Edits to a nanobody against a Streptomyces response regulator

The target is a two-component system response regulator from Streptomyces, possibly a single domain of it: MVIRGTTERLTCPFRHAGKDPAAEVAKVNLLTAREKEVLLHLGTGAGNRELAGKLGIAERTVKAHIQRIVMKLDQSTRLEAAVLSVLAHNLLCADPECRPCNTPGAQHQRAGVALS

The starting nanobody, numbered sequentially along the chain rather than by an antibody scheme: QVQLVESGGGLVRTGGSLRLSCAASGSISDQSMWKWYRQAPGLQREWIATILNDENTAYASSVEGRFTGSRENEETVYLYLNNLEPEDTAVYYCEVKLLPTGAPYWGQGTQVTVSS

All structures and binding outcomes here were computed by a predictive model, not measured.

The first mutant, Trp34→Phe in CDR1, was predicted to be beneficial and became the working design. Neither ring made steady contact with the target, so any effect was presumably indirect. Elsewhere, the binder's Ala58 came to rest against the target's Lys27, while its Pro100 lost a backbone hydrogen bond to the target's Gln67.

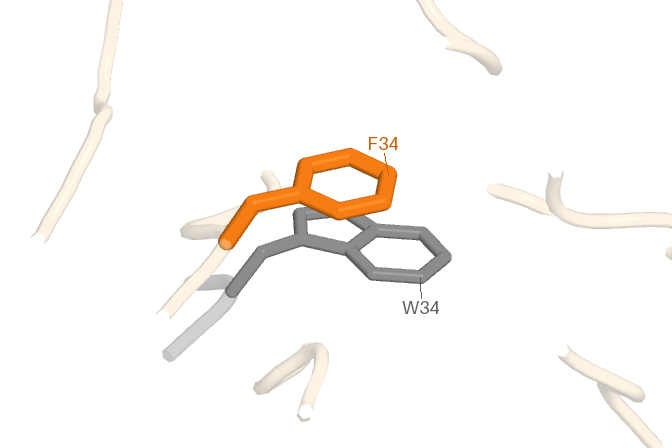
Trp34→Phe, with no target residue near enough to draw; close-ups show old side chains in gray, new ones in orange and target residues in blue. The close-ups each come from a single predicted structure, whose polar contacts are dashed; a bond that most other predictions lack is treated as absent in the text.

With Leu98→Tyr/Leu99→Asp in CDR3, predicted binding was weaker, and the pair was dropped. Position 98 only grazed the target's Met71 with either side chain. Leu99, however, had leaned on that methionine, and aspartate made no steady contact. Losing this hydrophobic contact was the likelier cause, though the edits were not separated.

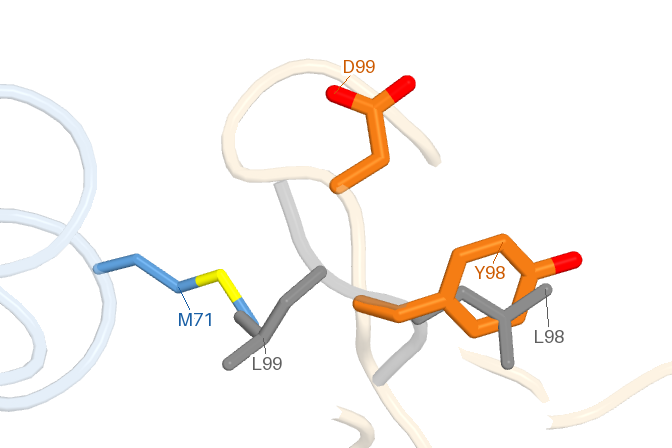
Leu98→Tyr/Leu99→Asp with target Met71, the old binder laid onto the new pose.

Leu52→Ile in CDR2 was expected to give a stronger binder, and it was kept. In the working design, leucine had only brushed the target's Leu30 and Lys72, whereas isoleucine settled against both. The two are isomers, so the gain probably came from shape, with a branch nearer the backbone fitting this spot better.

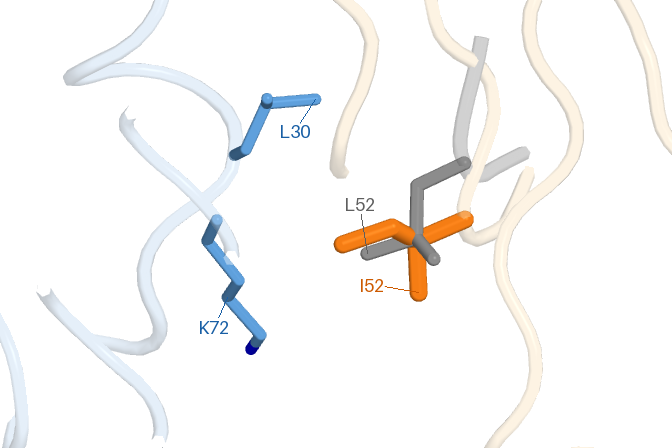
Leu52→Ile with target Leu30 and Lys72.

Thr50→Ser/Pro100→Ser was predicted to be beneficial, and both edits joined the working design. Ser50 in CDR2 retained threonine's contact with the target's Leu30, while Ser100 in CDR3 gave up proline's faint contacts with the target's Gln67 and Met71. Around them, the binder's Met33 shifted from target Met71 to Leu30, its Lys35 nestled against target Asp74, and its Lys97 gained a hydrogen bond to the Met71 backbone. The interface seemed to have reseated, but neither edit could be credited alone.

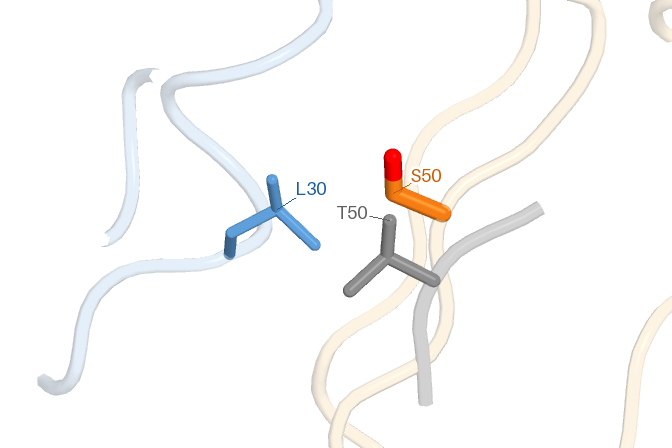
Thr50→Ser with target Leu30.

Leu99→Ala left the nanobody less likely to bind, by the model, and was discarded. Leucine had lain against the target's Met71 and Lys72, but alanine only skimmed Arg68 and Met71. A methyl group was apparently too short to cover the methionine and the hydrocarbon stem of the lysine.

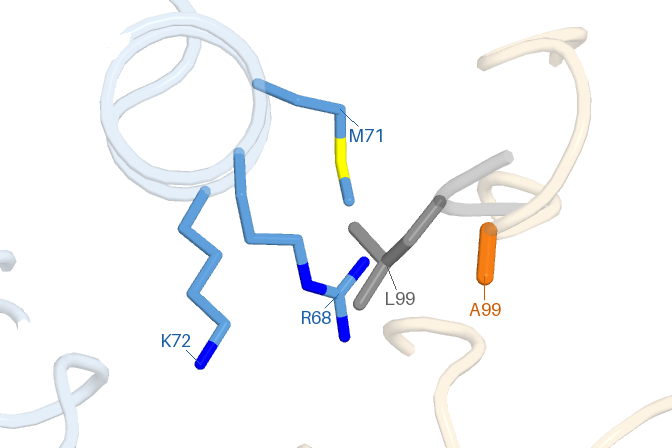
Leu99→Ala with target Arg68, Met71 and Lys72.

Leu99→Phe was predicted to be neutral, so leucine stayed. The ring preserved the contacts with the target's Met71 and Lys72 and also reached Arg68. The site seemed to have room for a larger hydrophobic group without rewarding it.

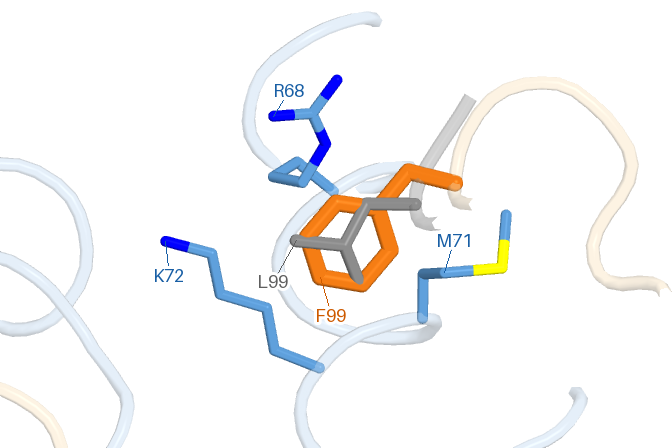
Leu99→Phe with target Arg68, Met71 and Lys72.

For Ile52→Thr/Leu99→Ile, predicted binding was weaker, and neither edit was kept. Ile99 met the same target residues as leucine, but the smaller, more polar Thr52 held Leu30 and let go of Lys72. The binder's Met33 also lost target Leu30, its Lys35 loosened against Asp74, and its Asn56 moved a backbone-directed hydrogen bond from target Asn29 to Leu30. These changes suggested position 52 as the cause without isolating it.

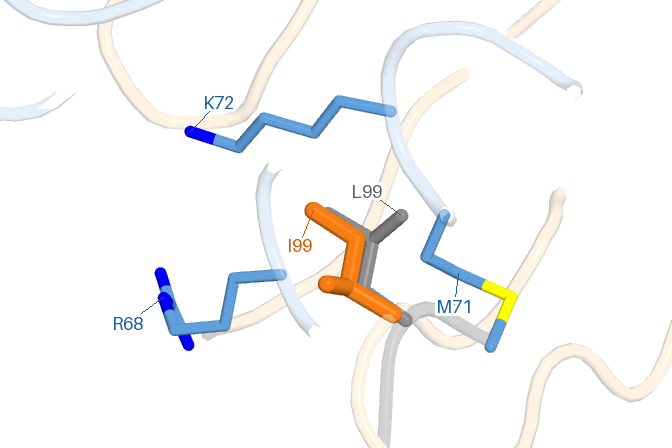
Leu99→Ile with target Arg68, Met71 and Lys72.

Ser50→Lys/Ile51→Val in CDR2 was predicted to be strongly deleterious and was dropped. The model could not place this mutant reliably, so its contacts were unknown. Ser50 had sat against the target's Leu30, which Ile51 hardly reached. A long, charged lysine may not have fitted there, though the valine could also have contributed.

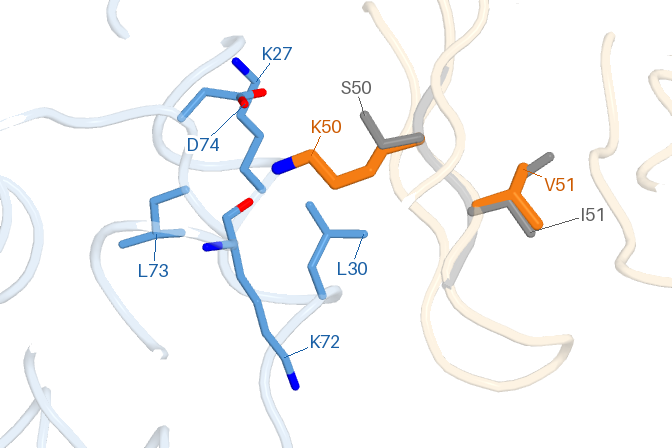
Ser50→Lys/Ile51→Val laid onto the earlier design's pose, with target Lys27, Leu30, Lys72, Leu73 and Asp74.

Leu99→Arg was expected to make a much weaker binder and was rejected. Leucine's contacts with the target's Met71 and Lys72 gave way to contact with Arg68, bringing like charges together. The binder also lost the hydrogen bonds from Asn56 and Lys97 to the backbones of target Asn29 and Met71, along with Ala58's contact with Lys27. Repulsion on top of lost hydrophobic contact could explain why arginine fared worse than alanine.

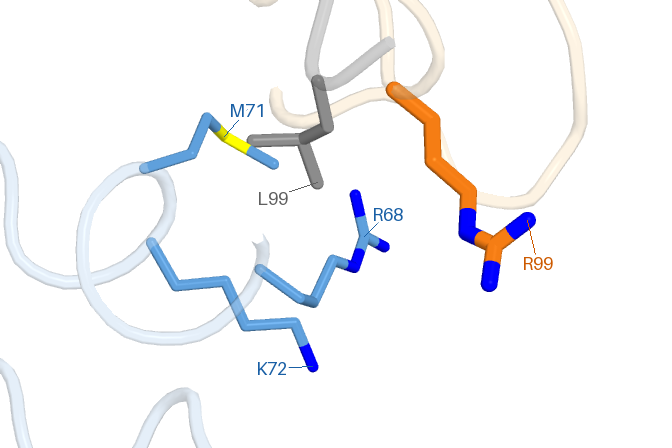
Leu99→Arg with target Arg68, Met71 and Lys72.

Asn56→Leu/Tyr59→Asp in CDR2 made binding far less likely, by the model, and was set aside. Asn56 had touched the target's Leu30 and hydrogen-bonded to the backbone of Asn29 and Leu31, while Tyr59 only grazed Ala26. A leucine side chain cannot form such bonds, but with no trustworthy pose for the mutant, the cause remained uncertain.

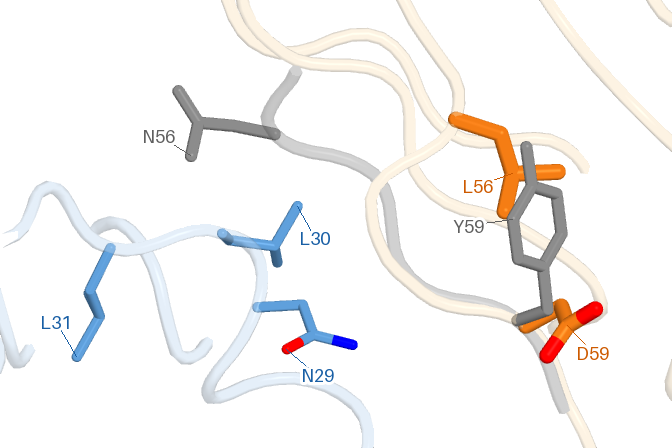
Asn56→Leu/Tyr59→Asp laid onto the earlier design's pose, with target Asn29, Leu30 and Leu31.

With Ser50→Trp/Asn56→Ser, predicted binding was much weaker, and the working design was unchanged. Both original residues had contacted the target's Leu30, and again no dependable pose emerged. Tryptophan, like lysine before it, may have been too large for position 50, although each came with a second edit.

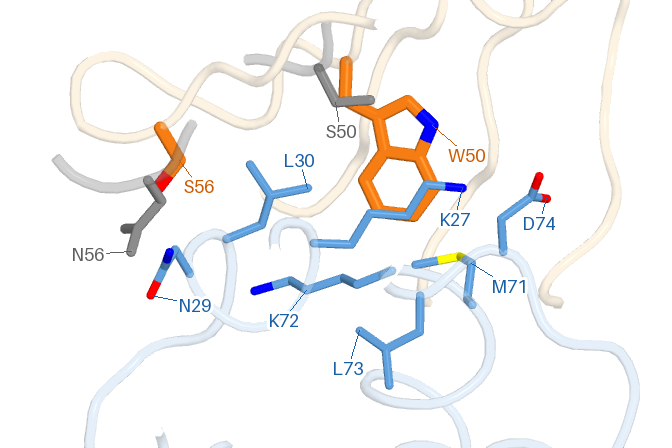
Ser50→Trp/Asn56→Ser with target Lys27, Asn29, Leu30, Met71, Lys72, Leu73 and Asp74.

Tyr59→Phe left predicted binding about the same and was not adopted. Either ring made only glancing contact with the target's Ala26, so the tyrosine hydroxyl appeared to contribute little.

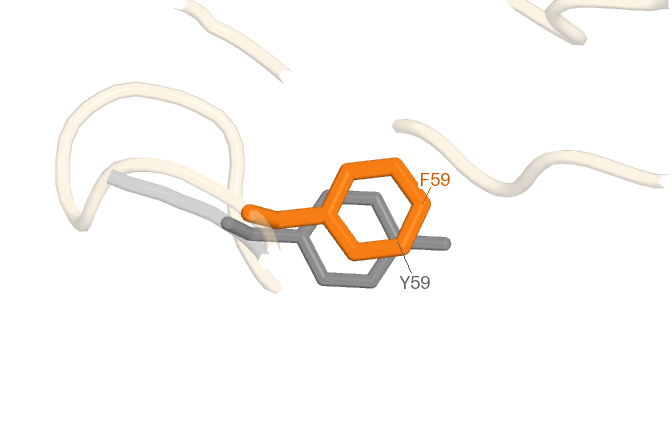
Tyr59→Phe, with no target residue near enough to draw.

The CDR1 pair Met33→Asp/Lys35→Arg was predicted to be highly deleterious and was discarded. Met33 had lain across the target's Leu30 and Lys72, while aspartate barely reached the lysine. Arg35 kept the salt bridge to target Asp74 and added a hydrogen bond to the Met71 backbone, and the binder's Tyr37 gained one to Asp74. However, the binder's Asn56 and Lys97 lost their bonds to the backbones of target Leu31 and Met71, and Ala58 left Lys27. The new polar contacts did not compensate, perhaps because methionine's hydrophobic cover mattered more, though neither edit was tested alone.

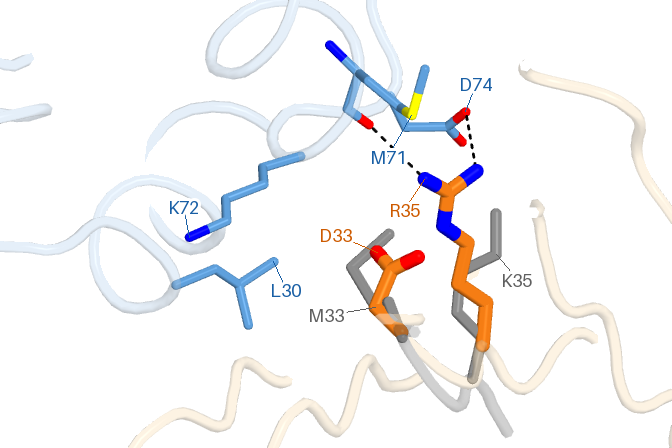
Met33→Asp/Lys35→Arg with target Leu30, Met71, Lys72 and Asp74.

Ala58→Ser/Leu99→Phe was expected to be a far weaker binder and was not kept. Phe99 made the same contacts as when it was neutral alone, which pointed to the serine or to the combination. Ala58 in CDR2 had rested on the target's Lys27 and Leu30. Serine kept Leu30 but traded the nonpolar contact with Lys27 for hydrogen bonds to the backbone of Ala26 and Lys27. Those bonds may not have repaid the cost of burying a hydroxyl, though the contacts hardly explained so large a drop.

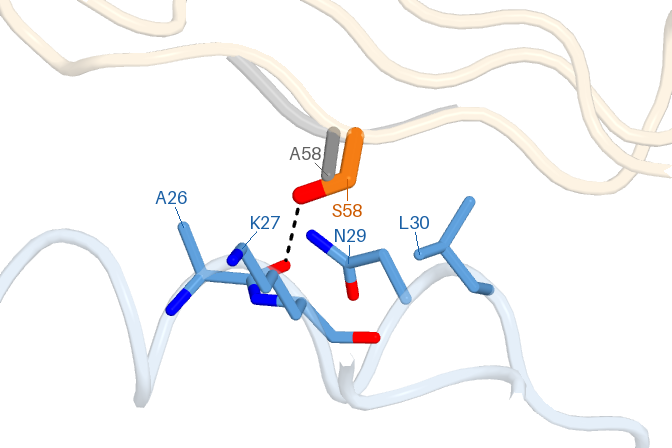
Ala58→Ser with target Ala26, Lys27, Asn29 and Leu30.

Asn56→Arg was predicted to be neutral, and asparagine was retained. Arginine stayed against the target's Leu30 but lost the hydrogen bonds to Asn29 and Leu31, while the backbone of the binder's Thr57 picked one up to Asn29. Asparagine's bonds therefore looked replaceable, so their loss alone might not explain the earlier double mutants at this position.

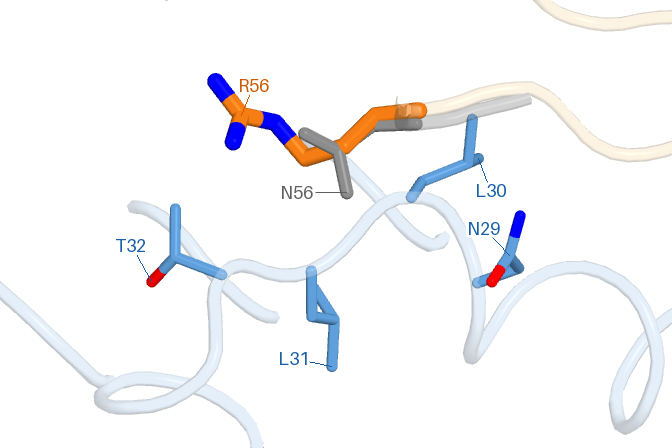
Asn56→Arg with target Asn29, Leu30, Leu31 and Thr32.

After Lys97→Leu in CDR3, the nanobody was less likely to bind, by the model, so lysine stayed. It had formed a salt bridge with the target's Asp74, lain along Met71 and hydrogen-bonded to that residue's backbone. Leucine managed only a light touch on Met71, and the binder's Lys35 sat less snugly against Asp74. This position seemed to need reach and positive charge.

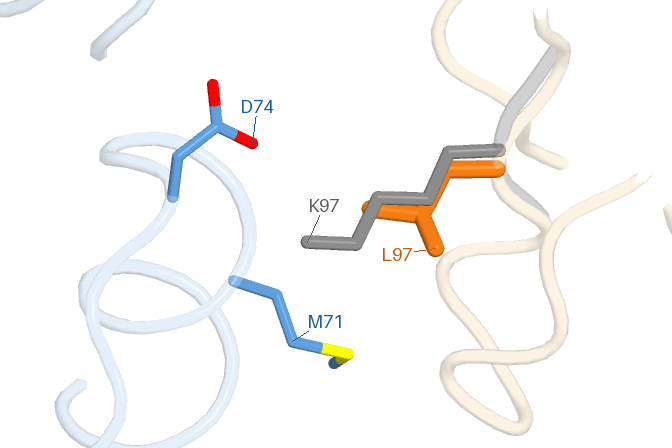
Lys97→Leu with target Met71 and Asp74.

Tyr59→Asp on its own was predicted to be deleterious and was dropped. The faint contact with the target's Ala26 persisted, but the binder's Asn56 lost its bond to the Asn29 backbone and Ala58 lost Lys27. Since phenylalanine was tolerated, the ring may have supported the neighbouring CDR2 residues. The drop was smaller than with Asn56→Leu/Tyr59→Asp, suggesting that the leucine had added to that loss.

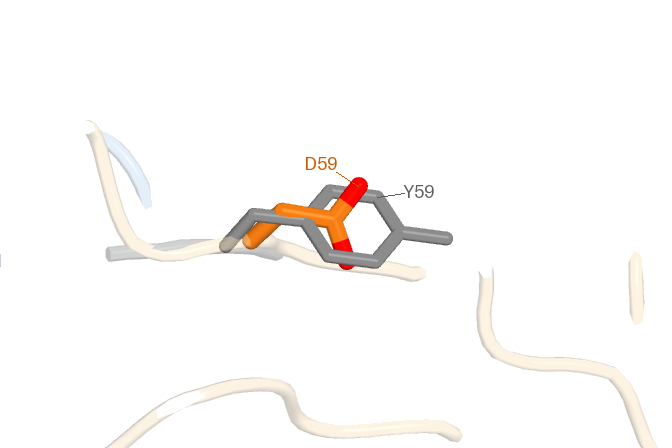
Tyr59→Asp, with no target residue near enough to draw.

The best design overall carried Trp34→Phe/Thr50→Ser/Leu52→Ile/Pro100→Ser. It had a confidently modelled interface and was expected to be a far stronger binder than the starting nanobody.

Its sequence: QVQLVESGGGLVRTGGSLRLSCAASGSISDQSMFKWYRQAPGLQREWIASIINDENTAYASSVEGRFTGSRENEETVYLYLNNLEPEDTAVYYCEVKLLSTGAPYWGQGTQVTVSS

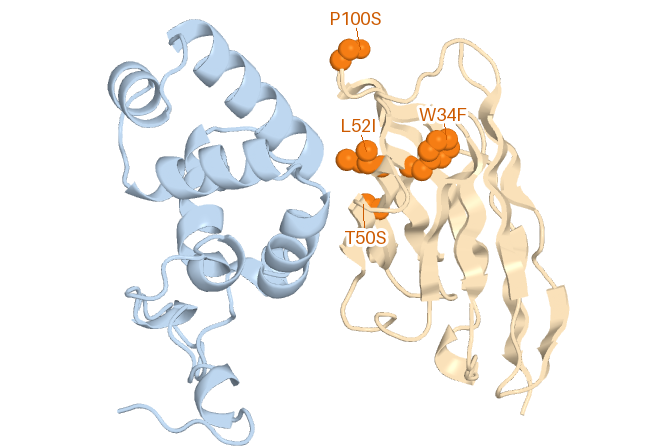
The whole final complex, with the target pale blue, the binder pale orange and side chains that differ from the start as orange spheres.

On this target, the predictions favor hydrophobic cover over the helical residues Leu30, Met71 and Lys72, with positive charge beside the loop residue Asp74. On the binder, that means Met33 and Ile52 spanning Leu30 and Lys72, leucine or phenylalanine at 99 over Met71 and Lys72, and Lys35 and Lys97 pairing with Asp74. Small side chains at binder positions 50 and 58 appear to suit Leu30, and framework Trp47 lies against target Ala23 and Lys27. Away from direct contact, the model prefers phenylalanine to tryptophan at binder position 34 and tolerates either aromatic ring tried at 59, while 56 accepts asparagine or arginine.

The predictions argue against alanine at binder position 99, and especially arginine there beside the target's Arg68, as well as against leucine at 97 and aspartate at 59. With less certainty, because the edits came in pairs, they also disfavor bulk at 50 and polar replacements at 33, 52 and 58.